# Designing a minibinder against a DUF3969 family protein

An aspartate sits on a helix of this target, a DUF3969 family protein from Pseudomonadota, with several glutamates and a leucine for neighbors. Here we compare variants of a 94-residue minibinder that faces this acidic surface. All structures and binding effects are computed, not measured.

Target sequence: MTRLNYSISDKQTSKFISLLTLGVLTALDKNLISIDEAEGFVFKPYLAKFLEQIDSDEKLIEIINLGCELEDVECLIPEQLQASIEELIQKTITVISQNEDFDRLIDKEINIVDD

Starting binder: SEPRFLAKGLPVSDAVLDAFRAFLREEMGYDDLTEDESRAVLRYYVLLRHMNADELEAEFVALGGDPADREALRAFVRRQSTREAVAIVRAENQ

Structure prediction before any mutation:
């Protein structure tokens, strides 16, 4: 079985996750993926915990945690789902634009791993 | 507090909390939880449904559920995760 690995340093993790999150939220907004798939990608409580452990941006951690609640918005207050997704997109854009000290994502290698 | 460190950054929107409290009372029969307790239950519930998703799907199937019925699976996962979350919060408050 072939796998794809990314190797991202802790200094670059906040920017990498912010960009990934924006992509996932945009895909949700355009109905290209489901909330279930977004939870398989980025909206995992252990990711928020990892970001806390490396002292990542508090706004990013909040975004991940709110993303983990999107299924509950859909199930309990579905009329607010679209607005919730749009708000998270805006928050993620703000995190990226206001964090000038995020390390650049350059010279990253993608590793292909065979089992 | 230390036991809540894993969920420290887990914000709970007021709208989701209000809807979840109604679910706790009306669907689950938990009508004696304070707002603070309900907030703690919601936090644990979100964590548990993510952490135990595979195990809960297997349980649903073992009970005769059809995993392709995603709505029924989600409802099962929500109910089971809620019961466990309430048990945890009640144990913490004794």
């Amino acid at each position: 079985m072939t796998r794809l690995n990314y190797s991202i340093s802790d200094k670059q993790t906040s920017k990498f996750i912010s960009l990934l999150t924006l992509g996932v939220l945009t895909a949700l907004d355009k109905n290209l993926i489901s909330i279930d798939e977004a939870e398989g990608f980025v909206f995992k409580p252990y990711l928020a915990k990892f970001l806390e452990q490396i002292d990542s941006d508090e706004k990013l951690i909040e975004i991940i945690n709110l993303g983990c609640e999107l299924e509950d918005v859909e199930c309990l207050i579905p009329e607010q789902l679209q607005a919730s997704i749009e708000e998270l997109i805006q928050k993620t854009i703000t995190v990226i634009s206001q964090n000038e000290d995020f390390d650049r994502l350059i010279d990253k290698e993608i590793n292909i791993v065979d089992d | 507090s230390e036991p809540r460190f894993l969920a420290k950054g887990l914000p709970v929107s007021d709208a989701v909390l209000d809807a979840f409290r109604a679910f706790l009372r009306e669907e689950m029969g938990y009508d004696d939880l304070t707002e603070d307790e309900s907030r703690a239950v919601l936090r644990y519930y979100v964590l548990l449904r993510h952490m135990n998703a595979d195990e809960l799907e297997a349980e649903f199937v073992a009970l005769g559920g059809d995993p392709a019925d995603r709505e029924a699976l989600r409802a099962f996962v929500r109910r089971q995760s809620t019961r466990e979350a309430v048990a945890i919060v009640r144990a913490e408050n004794q």

Each variant is built on the best design so far, called the reference, and compared with it.

## Y45K

Is binding impaired by Y45K? Not at all; it is predicted to be greatly enhanced. The binder's Tyr45, on helix 3, hydrogen-bonds to target Asp72, whereas lysine forms a salt bridge with it. Binder Arg49 gives up its own bridge to that aspartate, and binder Arg78 gains one to target Glu71. In this setting, a positive charge probably suits the acidic patch better. This variant becomes the reference.

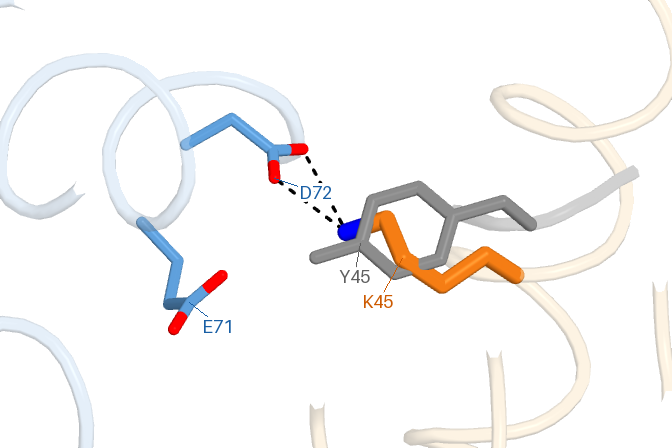
Y45K beside target Glu71 and Asp72, with the old side chain gray, the new one orange and target residues blue. In every panel, a dashed line is a polar contact in that particular model; only those that persist from model to model count as bonds in the text.

## V46A/R49L

Is V46A/R49L likely to hurt the interaction? Yes, it is expected to hurt badly. Binder Arg49 forms salt bridges with target Glu39 and Glu71, while leucine only grazes Glu71. Alanine loses the faint contacts of binder Val46. Lost charge pairing may contribute, but neither mutation is tested alone. The reference stands.

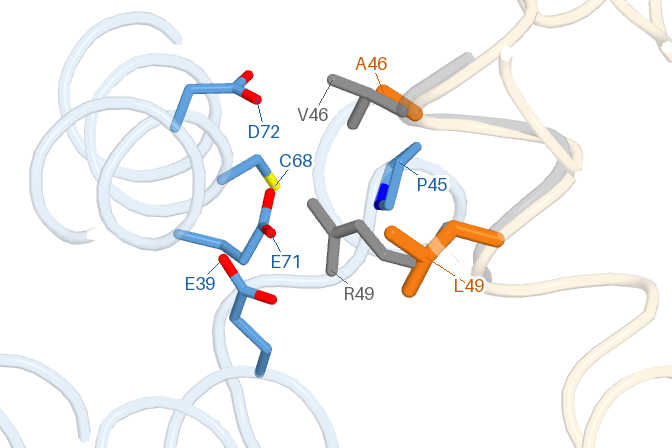
R49L and V46A with target Glu39, Pro45, Cys68, Glu71 and Asp72.

## A15Q/K45Y

What does A15Q/K45Y do to binding? It impairs it, according to the prediction. Binder Gln15 adds contact with target Ile77 and a hydrogen bond to target Gln80, but restoring tyrosine removes the lysine's salt bridge to target Asp72. Undoing Y45K plausibly outweighs anything the glutamine offers, and the pair is dropped.

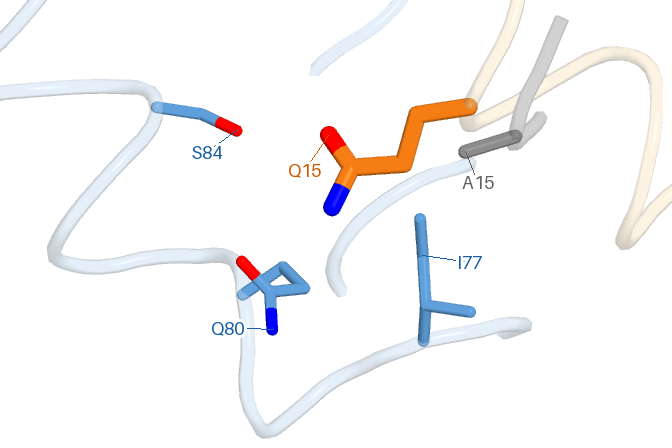
A15Q near target Ile77, Gln80 and Ser84.

## V16I/H50F

Does V16I/H50F make the association less stable? Yes, the modelled complex is less stable. Binder Ile16 extends to target Val73 and Ile77, and binder Phe50 adds target Phe43 and Lys44 to the histidine's contacts. Elsewhere, binder Ser13 loses its backbone hydrogen bond to target Glu69, and binder Phe5 leaves target Lys49. Those losses may cost more than the added bulk returns, and neither mutation is kept.

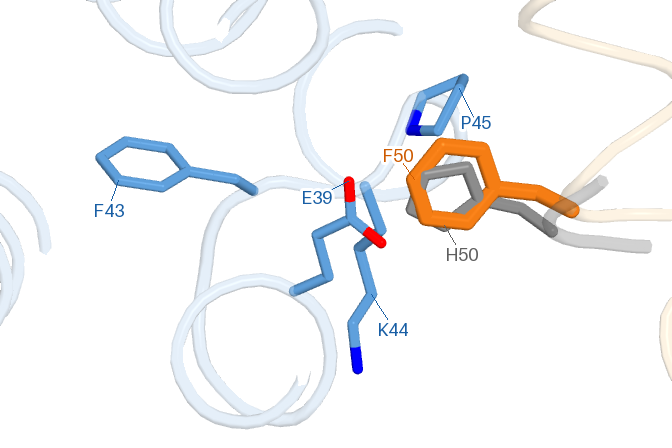
H50F among target Glu39, Phe43, Lys44 and Pro45.

## P11Y/A19Y

Is it true that P11Y/A19Y would impair recognition of the target? True, predicted recognition suffers. Binder Pro11 rests against target Asn65, while its replacement lies against Leu66. Binder Tyr19 keeps target Leu76 and adds Ile77. The contacts offer no clear explanation, though the loop may miss proline's rigidity. The reference is unchanged.

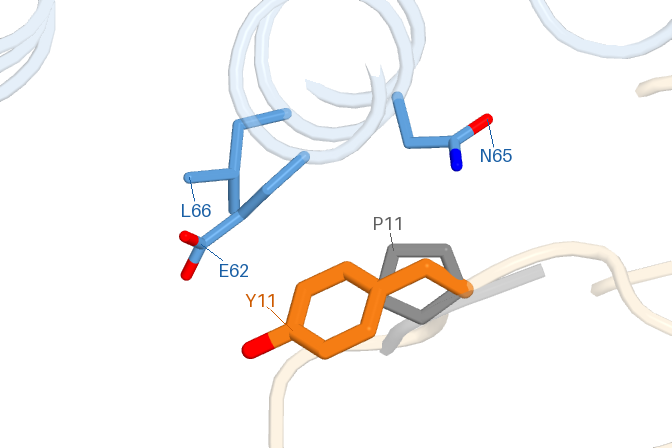
P11Y with target Glu62, Asn65 and Leu66.

## F5Y/R78A

Is binding impaired by F5Y/R78A? Yes, the predicted impairment is large. Binder Tyr5 gains a hydrogen bond to target Lys49. Trimming binder Arg78 on helix 4, however, removes its salt bridge to target Glu71 and its contact with Cys75, and binder Arg49 also lets go of that glutamate. The missing arginine is the likelier cause, and both mutations are set aside.

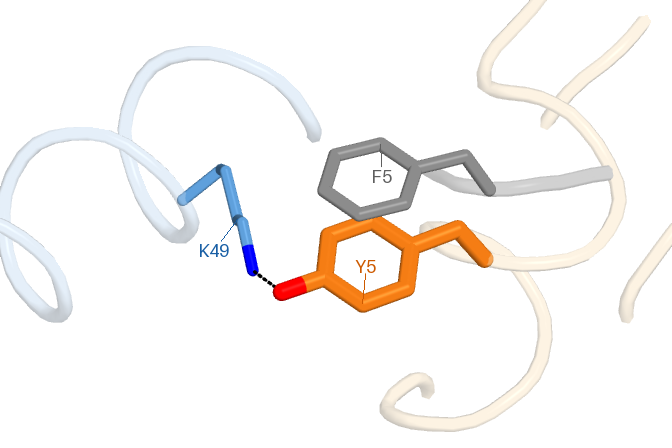
F5Y next to target Lys49.

## L10M/L42Y

Is L10M/L42Y likely to hurt the interaction? No, it is predicted to help. Both leucines only skim the target. Binder Met10 now settles against target Pro45, while binder Tyr42 leans on target Asp72 and hydrogen-bonds to it. Methionine's flexible reach and tyrosine's hydroxyl, a good partner for a carboxylate, could each contribute. This variant becomes the reference.

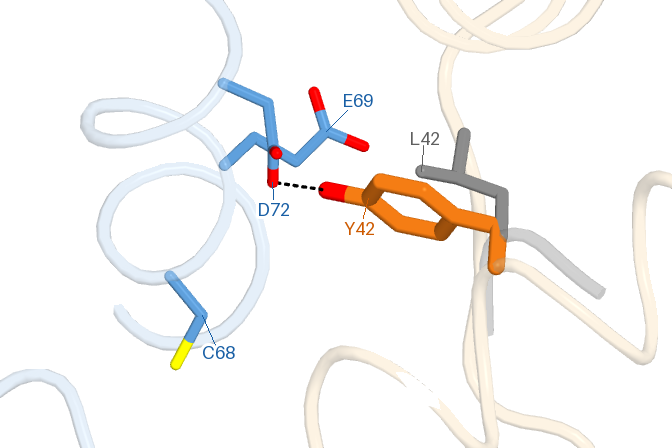
L42Y with target Cys68, Glu69 and Asp72.

## P11N/F20E/R78L

How does P11N/F20E/R78L affect binding? Computed binding falls sharply. Binder Asn11 retains the contact with target Asn65, but binder Glu20 hardly reaches target Leu76, where phenylalanine sat snugly. Binder Leu78 loses the arginine's hold on target Glu71 and Cys75. Putting an acid beside a hydrophobic residue and removing a positive charge near acids both look unfavorable. The reference stays.

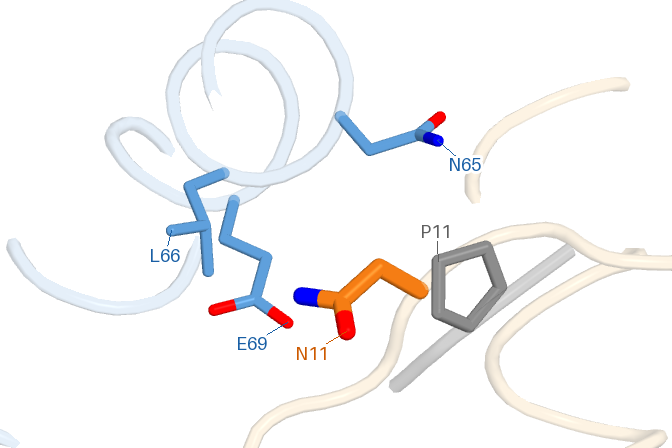
P11N near target Asn65, Leu66 and Glu69.

## K45Q/V46L

Does K45Q/V46L make the association less stable? No, predicted stability is about the same. Glutamine gives up the salt bridge to target Asp72, while binder Leu46 fits more closely against target Pro45. Binder Arg78 picks up a bridge to the aspartate, which may compensate, especially with binder Tyr42 now present. The pair is not carried forward.

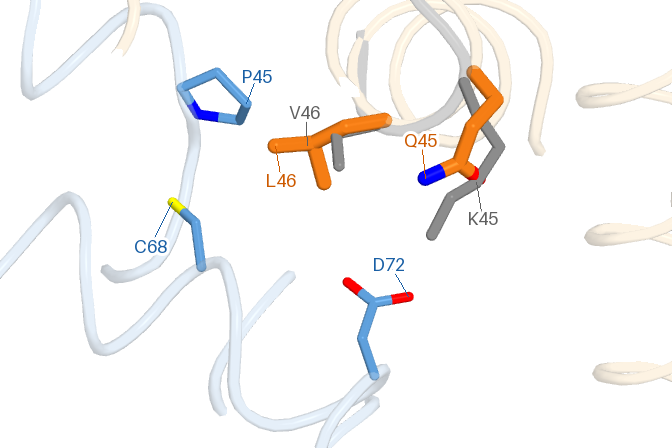
V46L and K45Q with target Pro45, Cys68 and Asp72.

## L47I/R49W

Is it true that L47I/R49W would impair recognition? No, modelled recognition holds steady. Binder Ile47 still touches target Pro45. Binder Trp49 lies against target Glu71 but loses the arginine's salt bridges to Glu39 and Asp72. Binder Arg78 again reaches the aspartate, perhaps covering the loss. The reference is retained.

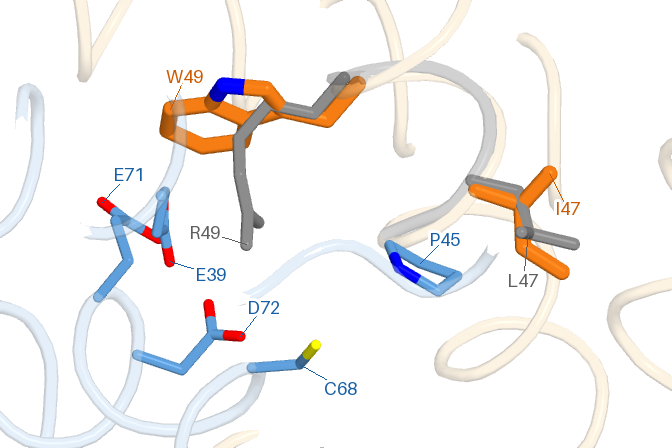
R49W and L47I with target Glu39, Pro45, Cys68, Glu71 and Asp72.

## L6D/S13T/F23W

Is binding impaired by L6D/S13T/F23W? No, it is predicted to be preserved. Binder Thr13, which has a hydroxyl like serine, maintains the backbone and side-chain hydrogen bonds to target Glu69. Binder Trp23 stays on target Leu76, while binder Asp6 only brushes target Lys49. Much of the chemistry survives, but with no gain the reference stays.

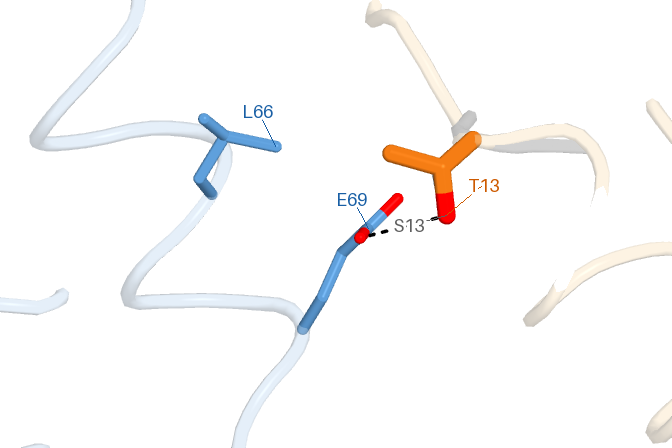
S13T beside target Leu66 and Glu69.

## S13P

Is S13P likely to hurt the interaction? Yes, the prediction is far worse. Proline has neither a backbone NH nor a hydroxyl, so the hydrogen bonds from binder Ser13 to target Glu69 disappear. The binder shifts, its Met10 leaving target Pro45 and its Pro11 leaving target Asn65. This single mutation suggests that the serine anchors the loop, and proline is not kept.

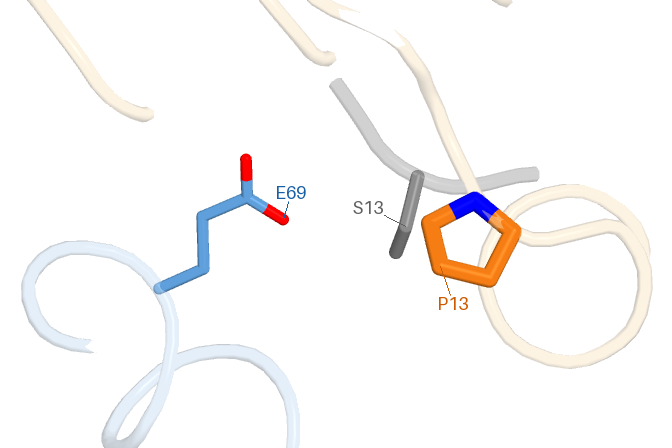
S13P with target Glu69.

## L47Y/R74A

What does L47Y/R74A do to binding? Little, in the prediction. Binder Tyr47 loses the leucine's contact with target Pro45, and binder Ala74 loses the arginine's salt bridges to target Glu71 and Glu74. A new bridge from binder Arg78 to target Asp72 may offset this, or the lost contacts may matter little. The reference stands.

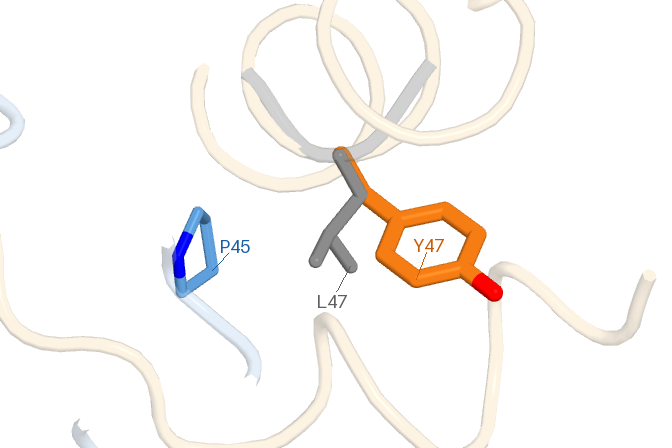
L47Y near target Pro45.

## K8Y

Does K8Y make the association less stable? No, computed stability is about the same. Binder Lys8 hydrogen-bonds to target Lys49 through its backbone, and tyrosine does likewise, which probably explains why the side chain makes little difference. Lysine stays.

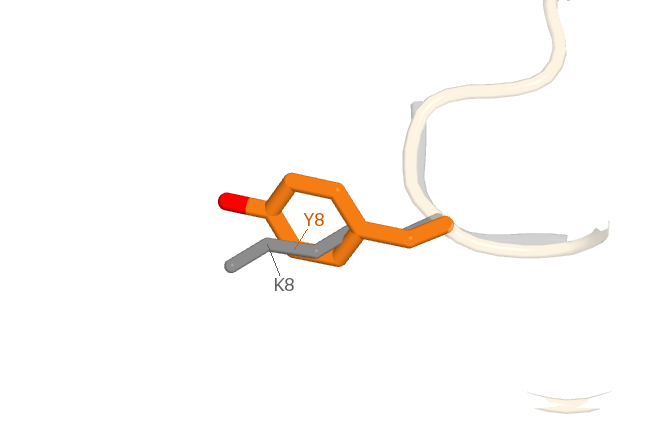
K8Y, with no target residue close enough to be drawn.

## L6I

Is it true that L6I would impair recognition? No, it is expected to stay level. Binder Ile6 keeps the leucine's contact with target Lys49 and also reaches Pro45. These similar hydrophobic side chains appear interchangeable here, and the reference keeps leucine.

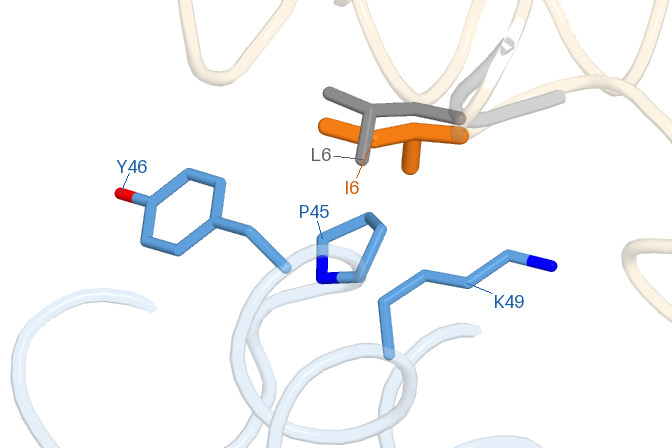
L6I with target Pro45, Tyr46 and Lys49.

## F20Y/L47V/E71D

Is binding impaired by F20Y/L47V/E71D? Not at all; predicted binding is enhanced. Binder Tyr20 still meets target Leu76, and binder Val47 still meets target Pro45. The binder's own position 71 makes no lasting contact before or after. Elsewhere, binder Arg78 gains a salt bridge to target Asp72, and binder Arg74 settles against target Glu71. The benefit may be indirect, and no single mutation can claim it. This variant becomes the reference.

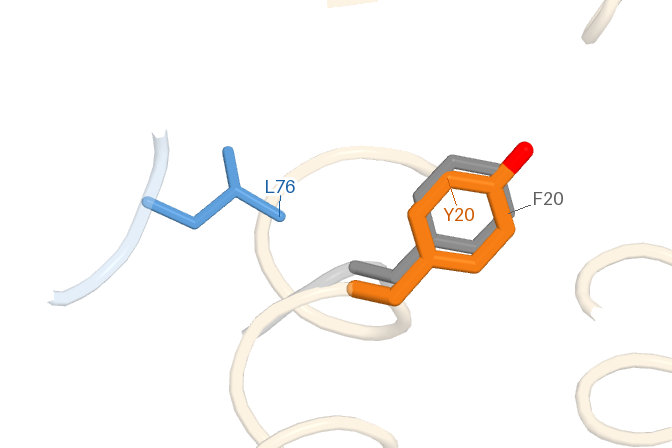
F20Y beside target Leu76.

## K45Y

Is K45Y likely to hurt the interaction in this reference? No, it is predicted to stay about the same. Tyrosine trades the salt bridge to target Asp72 for a hydrogen bond, and binder Arg49 replaces binder Arg78 in pairing with that aspartate. Lysine's earlier advantage apparently depends on its surroundings, perhaps because binder Tyr42 now also engages the aspartate. The reference keeps lysine.

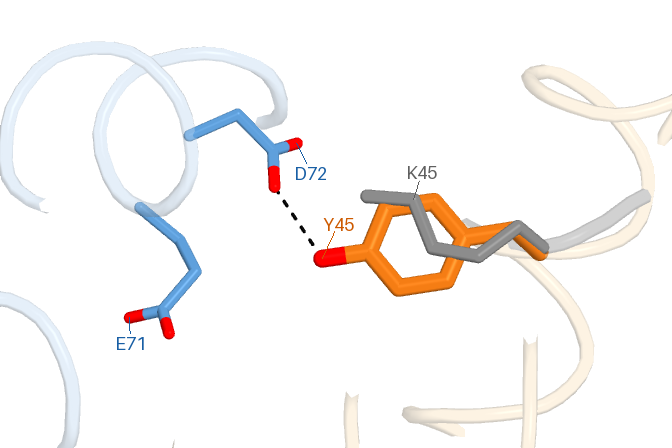
K45Y with target Glu71 and Asp72.

## What this target wants from a binder

The best design overall carries L10M/F20Y/L42Y/Y45K/L47V/E71D. It is predicted to bind far better than the start, and its interface is modelled with confidence.

Final sequence: SEPRFLAKGMPVSDAVLDAYRAFLREEMGYDDLTEDESRAVYRYKVVLRHMNADELEAEFVALGGDPADRDALRAFVRRQSTREAVAIVRAENQ

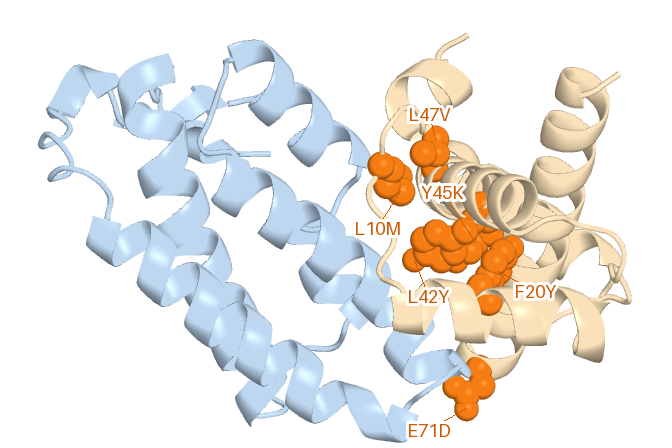
The final complex, with the target pale blue, the binder pale orange and side chains that differ from the start as orange spheres.

The predictions favor positive charges and hydrogen-bond donors facing target Glu39, Glu71 and Asp72, supplied here by binder Tyr42, Lys45, Arg49 and Arg78. These seem to share the work: with Tyr42 present, variants carrying glutamine or tyrosine at 45, or tryptophan at 49, hold level. Both variants lacking Arg78 fare far worse, although each includes other mutations.

They also favor a small hydroxyl residue, serine or threonine, at binder position 13, with its backbone free to bond to target Glu69. Around target Leu76, they favor aromatic rings at binder positions 20 and 23. Binder Met10 and Val47 give target Pro45 hydrophobic partners, while binder positions 6, 8, 47 and 74 tolerate the changes tried.

The clearest thing to avoid is proline at binder position 13. Combined mutations also advise caution about an acid at 20, replacing Pro11 or removing Arg78. Extra contact from bulkier side chains does not in itself promise better predicted binding.